# Designing a minibinder against a DUF3850 domain-containing protein

The target is a DUF3850 domain-containing protein from Candidatus Woesearchaeota archaeon.

Target sequence: MFDVRYKGLRIEITLAACRESMSENIDLNDVVEILEDGYDCGTGKRKKGIVERCLRKGNKVFKTVVAQTSVRYLDGFQEDVWRLIHVGKFTYSRKHKRRE

Starting binder sequence: MSEEELAKKAYELAKEILESDLSEEEEEEAFEYFLDFVREYFPREQALAFIEIVYVLIIIRSSQ

Here is the predicted structure of the unmutated complex.
């Protein structure tokens, strides 16, 4: 039922991100939109398996952080997934926004 | 152990996450143990079903 994907890999939410999702009212479909339509907003150019994306909508910036990881099951099945670590939004401000 | 006993333990672990008076840190630790358990002892589809049940119940709890 919770089969939301980005680049062909299933998104698996952490409990912490689930709380953020509920608090910020950002569901997994919104997360996929941020990942697909957003821009790279991480502090480093490349982090191993970590994707940090931001999407501006009006006066808000929506952010998500995912990490690619492998999950194994009893039946020997193994899949790569995006582990959803963080979702959030903040009010856009020139003073607080990096211009780079 | 029997499949029936494993399923019973999975439900007990899920119940502890949802019905216990845990701190957020303790709840996250309990959830990670639950994830490890269901992935170790069940095929993918059943493990995902247990996980989905916990998330659905957390969402319902938060909407109350």
């Amino acid at each position: 039922m919770f089969d939301v994907r980005y680049k062909g890999l299933r998104i698996e939410i952490t409990l912490a991100a689930c709380r953020e999702s509920m608090s910020e009212n950002i569901d997994l479909n919104d997360v996929v939109e941020i990942l697909e339509d957003g821009y790279d907003c991480g502090t480093g150019k490349r982090k191993k398996g970590i994707v940090e994306r931001c999407l501006r909508k009006g006066n808000k910036v929506f952010k998500t952080v995912v990490a690619q990881t492998s999950v194994r099951y009893l039946d020997g099945f193994q899949e790569d997934v995006w582990r959803l670590i963080h979702v959030g939004k903040f009010t856009y401000s020139r003073k607080h926004k990096r211009r780079e | 152990m029997s499949e029936e006993e494993l399923a019973k333990k999975a439900y007990e672990l899920a119940k502890e996450i949802l019905e216990s008076d845990l701190s957020e840190e303790e709840e996250e630790e309990a959830f990670e143990y639950f994830l490890d358990f269901v992935r170790e002892y069940f095929p993918r589809e059943q493990a995902l079903a247990f996980i989905e049940i916990v998330y659905v119940l957390i969402i319902i709890r938060s909407s109350q």

All structures and effects on binding described here are computer predictions, not measurements.

## Arginine in place of Glu28, leucine in place of Phe31

The binder's Glu28 and Phe31, in its second helix, both pack against target Leu15, and Glu28 forms a salt bridge with target Arg19. For this pair of mutations, the model expects binding to fall steeply from that of the starting design. No reliable complex emerges, perhaps because Arg28 brings positive charge toward Arg19 or because leucine covers Leu15 poorly. The starting design remains the best design so far, and each variant builds on it until one improves on it.

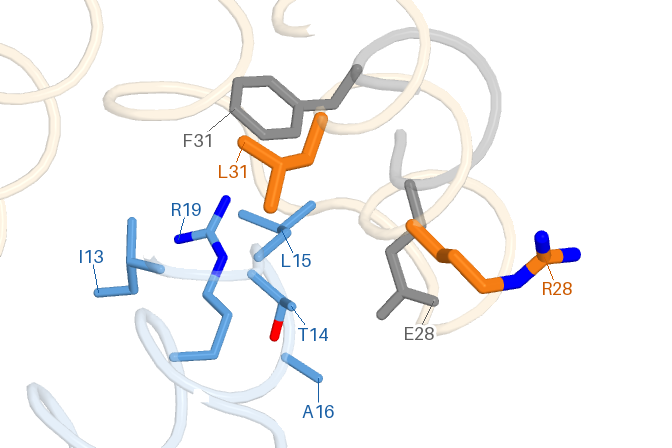
Arginine in place of Glu28 and leucine in place of Phe31 near target Leu15 and Arg19, with old side chains gray, new ones orange and target residues blue. Each close-up shows one of several predicted models, with close polar atoms joined by dashes; the text goes by what most predictions agree on, which may be fewer bonds.

## Phenylalanine in place of Leu48, isoleucine in place of Glu52

In the binder's third helix, Leu48 grazes target Arg10 and Tyr73, while Glu52 rests on target Met1. What these mutations do to predicted binding is weaken it greatly. The binder's placement becomes uncertain, leaving open whether added bulk or lost charge is responsible.

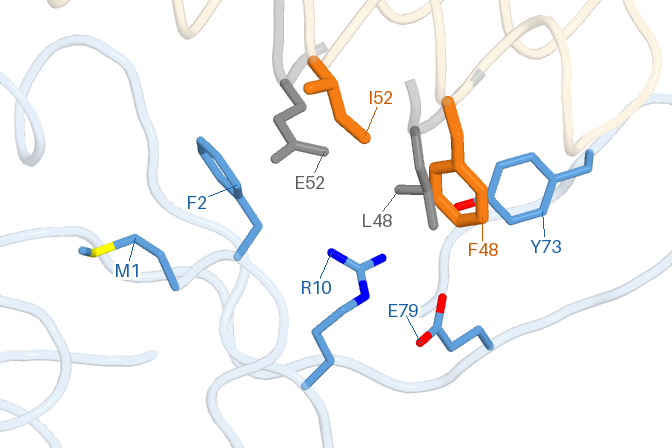
Phenylalanine in place of Leu48 and isoleucine in place of Glu52, with target Met1, Arg10 and Tyr73.

## Glycine in place of Phe31, methionine in place of Leu48

Phe31 covers target Leu15, whereas Leu48 only skims the target. Note: this pair is expected to weaken the complex severely. No dependable arrangement is found. Glycine is the likelier cause, since it removes the ring and tends to destabilize helices.

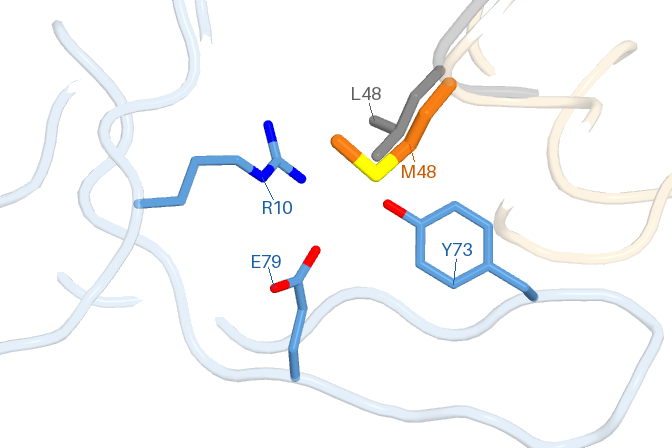
Methionine in place of Leu48, with target Arg10, Tyr73 and Glu79.

## Aspartate in place of Glu40, glutamate in place of Pro43

Glu40 brushes target Leu74, and Pro43, in the loop after the second helix, packs against target Asp75. There is reason to expect that these mutations make binding neither stronger nor weaker, and they are not kept. Glu43 sits near the like-charged Asp75, and backbone hydrogen bonds to target Leu74 and Asp75 disappear. Gains around target Leu15 may compensate.

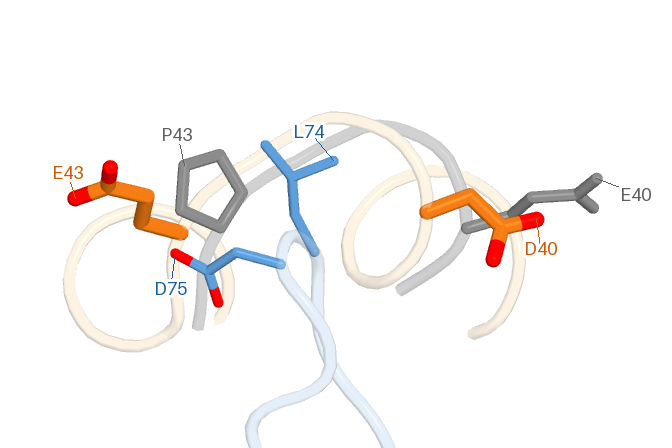
Aspartate in place of Glu40 and glutamate in place of Pro43, with target Leu74 and Asp75.

## Leucine in place of Glu27, glutamine in place of Glu52

Glu27 touches target Leu15 and pairs with target Arg19, while Glu52 lies against target Met1. For this variant, the model expects binding to drop sharply. It cannot place the binder reliably. Both mutations remove negative charge, and leucine cannot form the salt bridge, though losing Glu52 has now twice accompanied a large predicted loss.

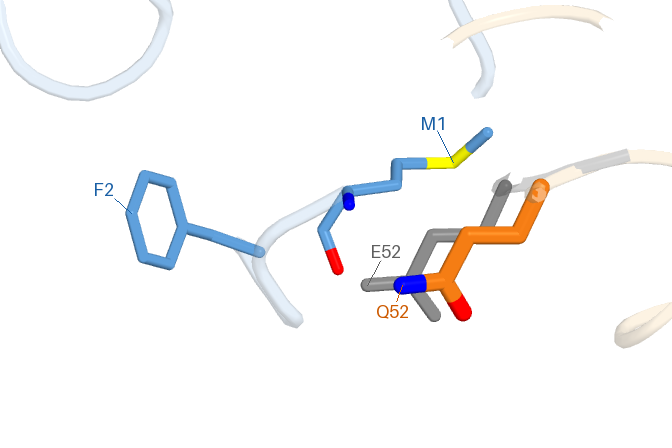
Glutamine in place of Glu52, with target Met1 and Phe2.

## Asparagine in place of Glu24 and of Tyr41

Glu24 packs against target Arg19 and hydrogen-bonds to it through the backbone, while Tyr41 hardly reaches target Leu74. What the asparagines do to predicted binding is strengthen it, making this the best design so far. Both keep the old contacts, and the binder's Glu28 now also touches target Ala16. That small difference does not clearly explain the gain.

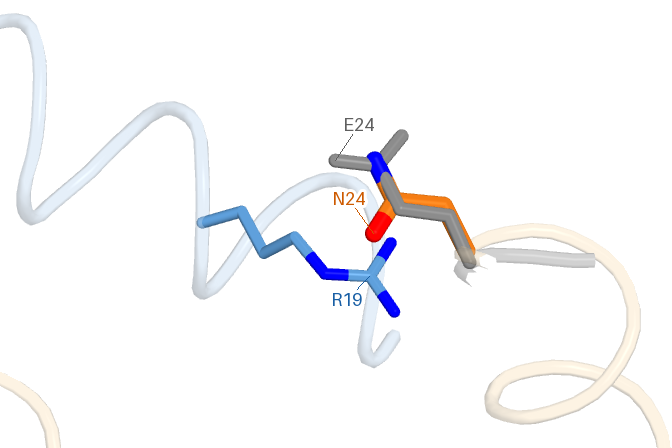
Asparagine in place of Glu24, with target Arg19.

## Alanine in place of Glu32 and of Glu40

Glu32 forms a salt bridge with target Arg83, and Glu40 is in marginal contact with target Leu74. Note: the alanines are expected to weaken the complex. Ala32 has no lasting partner, and the binder's Phe42 and Arg44 lose backbone hydrogen bonds. Those bonds also vanished earlier without a net cost, which points toward the missing salt bridge.

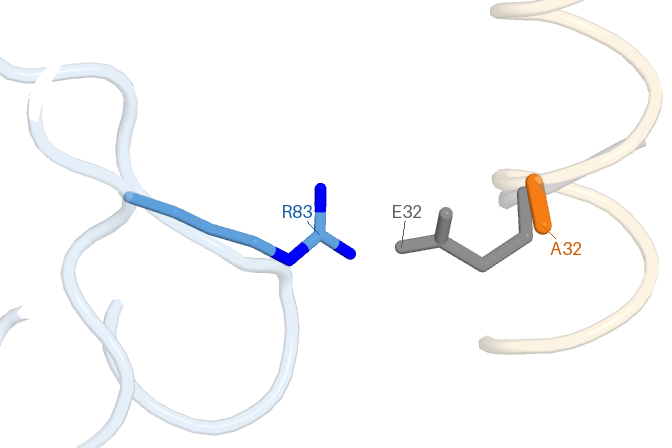
Alanine in place of Glu32, with target Arg83.

## Lysine in place of Arg39, alanine in place of Arg44

Arg39 pairs with target Glu12, packs on target Val71 and Tyr73, and shares a backbone hydrogen bond with target Leu74. Arg44 pairs with target Glu79 and lies against target Tyr73 and Phe77. There is reason to expect that these mutations make binding much weaker. No convincing complex forms. Arginine's flat tip stacks well on aromatic rings, and neither replacement is likely to reproduce that.

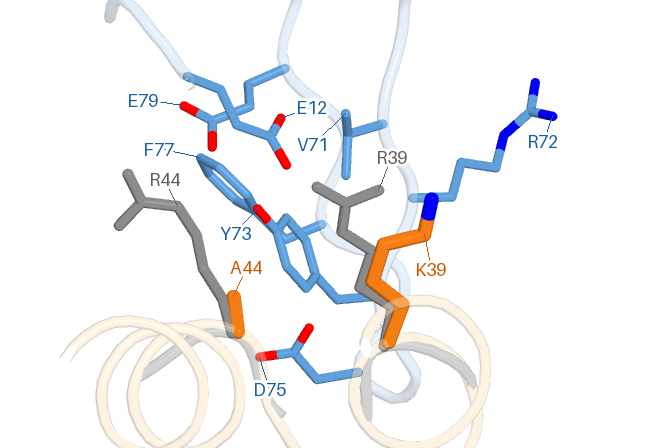
Lysine in place of Arg39 and alanine in place of Arg44, laid onto the earlier design's pose, with target Glu12, Tyr73, Phe77 and Glu79.

## Valine in place of Phe31 and of Ile58

Both binder residues pack against target Leu15 in the best design so far. For the valines, the model expects binding to fall substantially. Both still reach Leu15, but some contacts with target Arg19 and Met22 are lost. The smaller side chains may let the binder shift against this target helix.

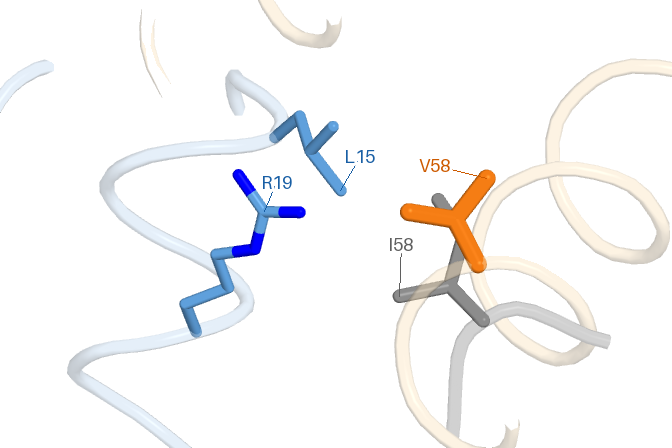
Valine in place of Ile58, with target Leu15 and Arg19 and the old binder laid onto the new pose.

## Asparagine in place of Glu28, histidine in place of Phe31

Glu28 touches target Leu15 and Ala16 and pairs with target Arg19, while Phe31 covers Leu15. What this pair does to predicted binding is leave it about as is, so it is not adopted. Asn28 hydrogen-bonds to Arg19, and His31 packs on Leu15. A polar partner for the arginine and a flat ring over the leucine apparently suffice.

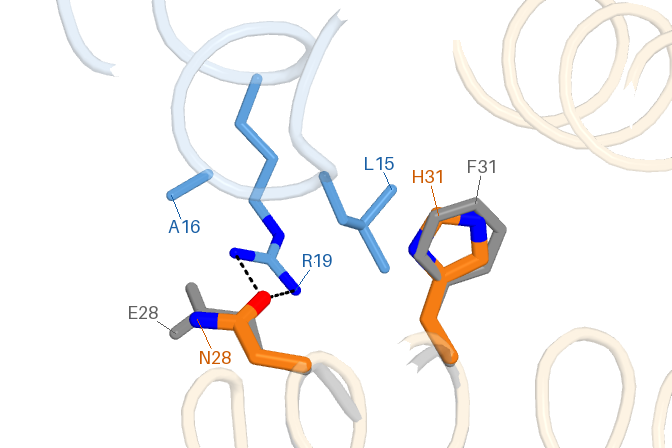
Asparagine in place of Glu28 and histidine in place of Phe31, with target Leu15, Ala16 and Arg19.

## Tyrosine in place of Glu28 and of Arg39

The old residues form salt bridges, Glu28 with target Arg19 and Arg39 with target Glu12. Note: the tyrosines are expected to weaken the complex greatly. Tyr39 keeps the packing on target Val71 and Tyr73 and hydrogen-bonds to target Arg10 and Glu12. Tyr28 finds no stable contact and the binder's Asn24 loses Arg19, suggesting that the trouble lies at position 28.

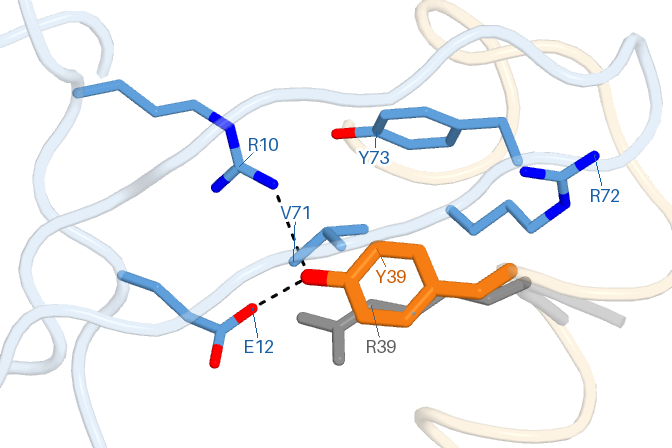
Tyrosine in place of Arg39, with target Arg10, Glu12, Val71 and Tyr73.

## Tryptophan in place of Glu28, aspartate in place of Glu32

These glutamates pair with target Arg19 and Arg83, respectively. There is reason to expect that the mutations make binding far weaker. The binder finds no well-defined position. Tryptophan may be too bulky beside Arg19, and aspartate may be too short to reach Arg83.

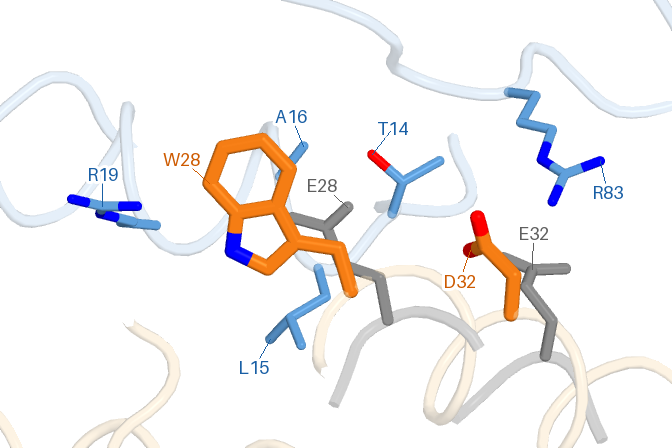
Tryptophan in place of Glu28 and aspartate in place of Glu32, with target Leu15, Arg19 and Arg83.

## Tyrosine in place of Leu18, glycine in place of Gln46

Neither Leu18, in the binder's first helix, nor Gln46, in its third, consistently touches the target. For this variant, the model expects binding to hold, and the mutations are set aside. The new residues also stay clear of the target, which probably explains the tolerance.

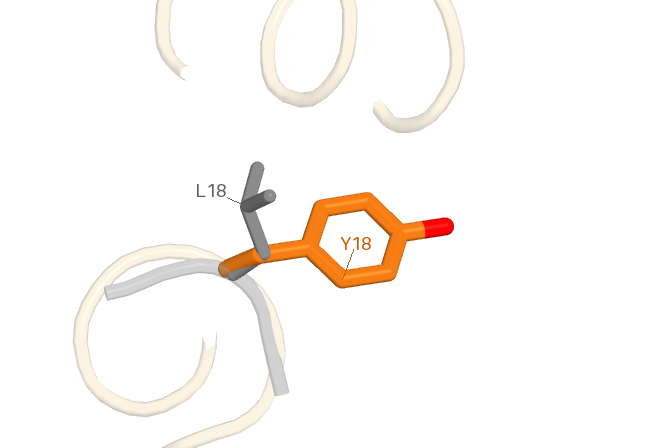
Tyrosine in place of Leu18, with no target residue close enough to draw.

## Aspartate in place of Glu28, tyrosine in place of Arg39

Glu28 pairs with target Arg19, while Arg39 pairs with target Glu12 and packs on target Val71 and Tyr73. What these mutations do to predicted binding is strengthen it, and the variant becomes the best design so far. Asp28 keeps its salt bridge. Tyr39 packs on Glu12, Val71 and Tyr73, and its hydroxyl, able to both donate and accept, hydrogen-bonds to target Arg10 and Glu12.

This variant differs from the double tyrosine only at position 28, so aspartate is clearly favored over tyrosine there. How the gain divides between Asp28 and Tyr39 is unresolved.

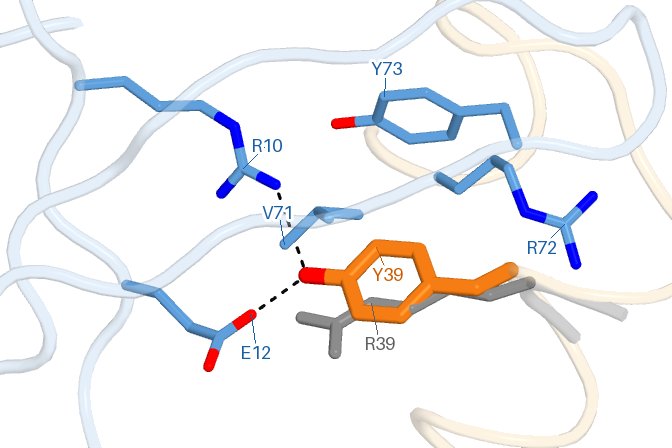
Tyrosine in place of Arg39, with target Arg10, Glu12, Val71 and Tyr73.

## Lysine in place of Glu40, valine in place of Pro43

Glu40 skims target Leu74, and Pro43 now only brushes target Tyr73, Leu74 and Asp75. Note: this pair is expected to strengthen the complex, giving a new best design so far. Val43 packs against Asp75, while Lys40 remains peripheral. Closer packing or a friendlier charge near that acidic loop residue could account for the gain.

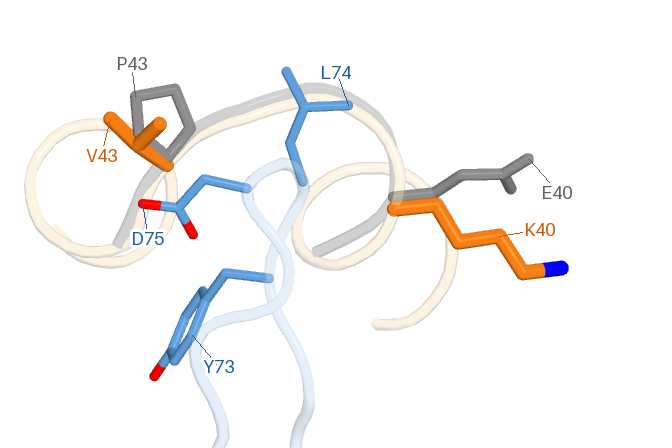
Lysine in place of Glu40 and valine in place of Pro43, with target Tyr73, Leu74 and Asp75.

## Glutamate in place of Lys8, arginine in place of Ile51

Neither binder residue has a persistent target contact. There is reason to expect that these mutations make binding much weaker. Arg51 forms a salt bridge with target Glu12 and a hydrogen bond to the backbone of target Ile13. However, the binder's Tyr39 loses its bond to target Arg10, and its Val56 and Ile59 leave target Phe2. The new bonds may displace more useful contacts.

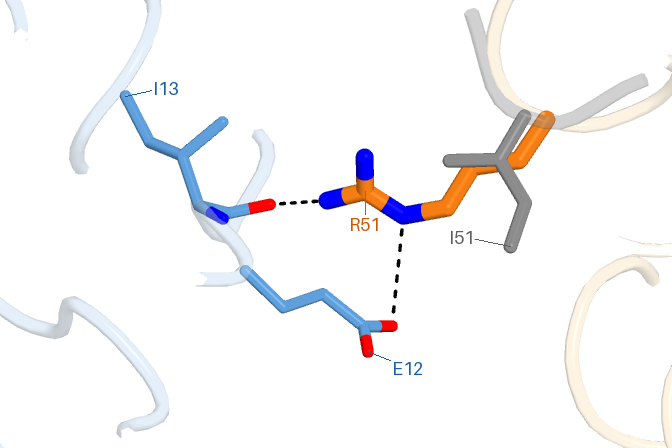
Arginine in place of Ile51, with target Glu12 and Ile13.

## Leucine in place of Val38, arginine in place of Ile51

Val38, like Ile51, makes no regular contact with the target. For this pair, the model expects binding to fall steeply. Arg51 again engages target Glu12, while Tyr39 loses its packing there and its bond to target Arg10. The repeated pattern implicates Arg51, which probably competes with Tyr39.

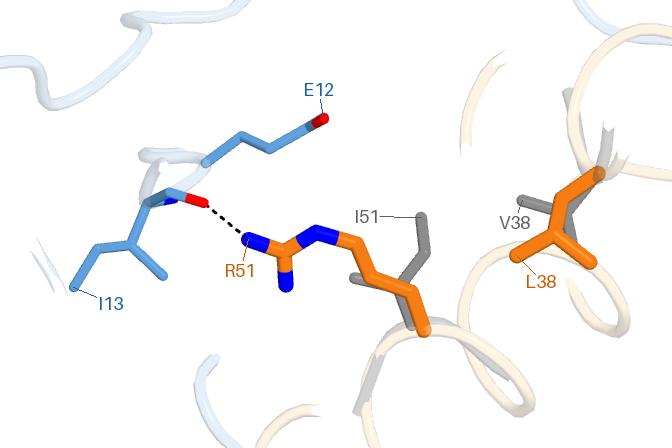
Arginine in place of Ile51 and leucine in place of Val38, with target Glu12 and Ile13.

## Tyrosine in place of Glu32, leucine in place of Ile58

Glu32 pairs with target Arg83, and Ile58 packs against target Leu15. What these mutations do to predicted binding is weaken it. Tyr32 only grazes target Thr14, and Leu58 shifts to target Cys18 and Met22, while the binder's Ile59 loses Met22. As with alanine at position 32, the missing salt bridge is a plausible cause.

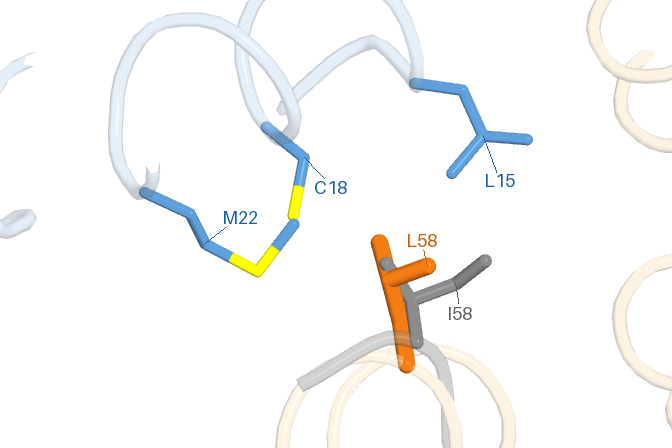
Leucine in place of Ile58, with target Leu15, Cys18 and Met22.

## Isoleucine in place of Asp28, threonine in place of Tyr55

Asp28 pairs with target Arg19. Tyr55 packs on target Phe2 and Ile13 and hydrogen-bonds to the latter's backbone. Note: these mutations are expected to weaken the complex severely. No trustworthy placement remains. Isoleucine offers Arg19 no polar partner, and threonine probably lacks the reach to replace tyrosine.

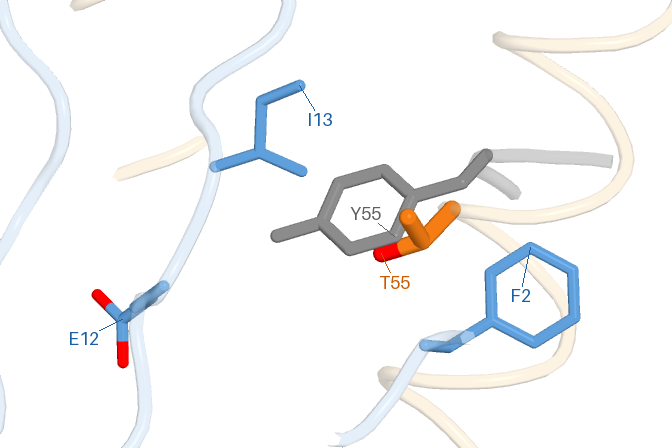
Threonine in place of Tyr55, with target Phe2, Glu12 and Ile13.

## The final design

The best design overall carries Asn24, Asp28, Tyr39, Lys40, Asn41 and Val43. Its interface is confidently modelled, and its predicted binding is far stronger than that of the starting design.

Final binder sequence: MSEEELAKKAYELAKEILESDLSNEEEDEAFEYFLDFVYKNFVREQALAFIEIVYVLIIIRSSQ

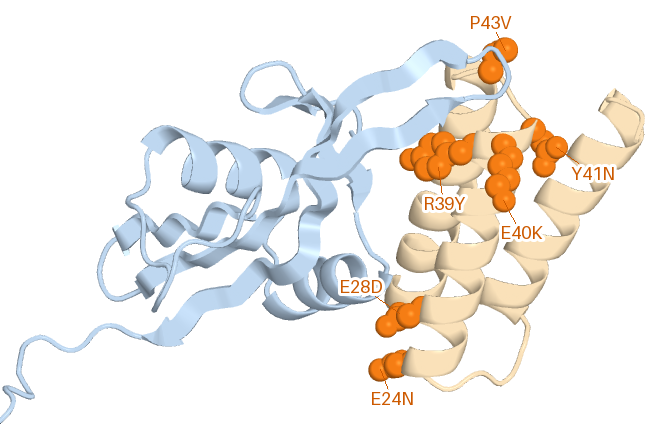
The final complex, with the target pale blue, the binder pale orange and side chains that differ from the start as orange spheres.

## What the target wants from a binder

Mutations came in pairs, so preferences at single positions are mostly inferences. Along the target's helix, the predictions favor acidic partners for Arg19 at binder positions 27 and 28, with aspartate preferred at 28 and asparagine tolerated. Target Leu15 suits a flat ring at binder position 31 and isoleucine at 58, while the binder's Ile59 and Ser62 meet target Met22.

Across the target's strands and loops, the predictions favor the binder's Glu32 opposite Arg83, Tyr39 spanning Arg10, Glu12 and Tyr73, and Arg44 against Tyr73, Phe77 and Glu79. They also favor keeping the binder's Tyr55 against target Ile13, and its Glu52, Tyr55, Val56 and Ile59 around target Phe2. Lys40 with Val43 suits the loop holding target Leu74 and Asp75.

The predictions argue against bulky, hydrophobic or positive residues at binder position 28, losing the ring at 31, and replacing Glu32 or Glu52. They also disfavor arginine at 51 alongside Tyr39, where an added salt bridge appears to cost more than it brings.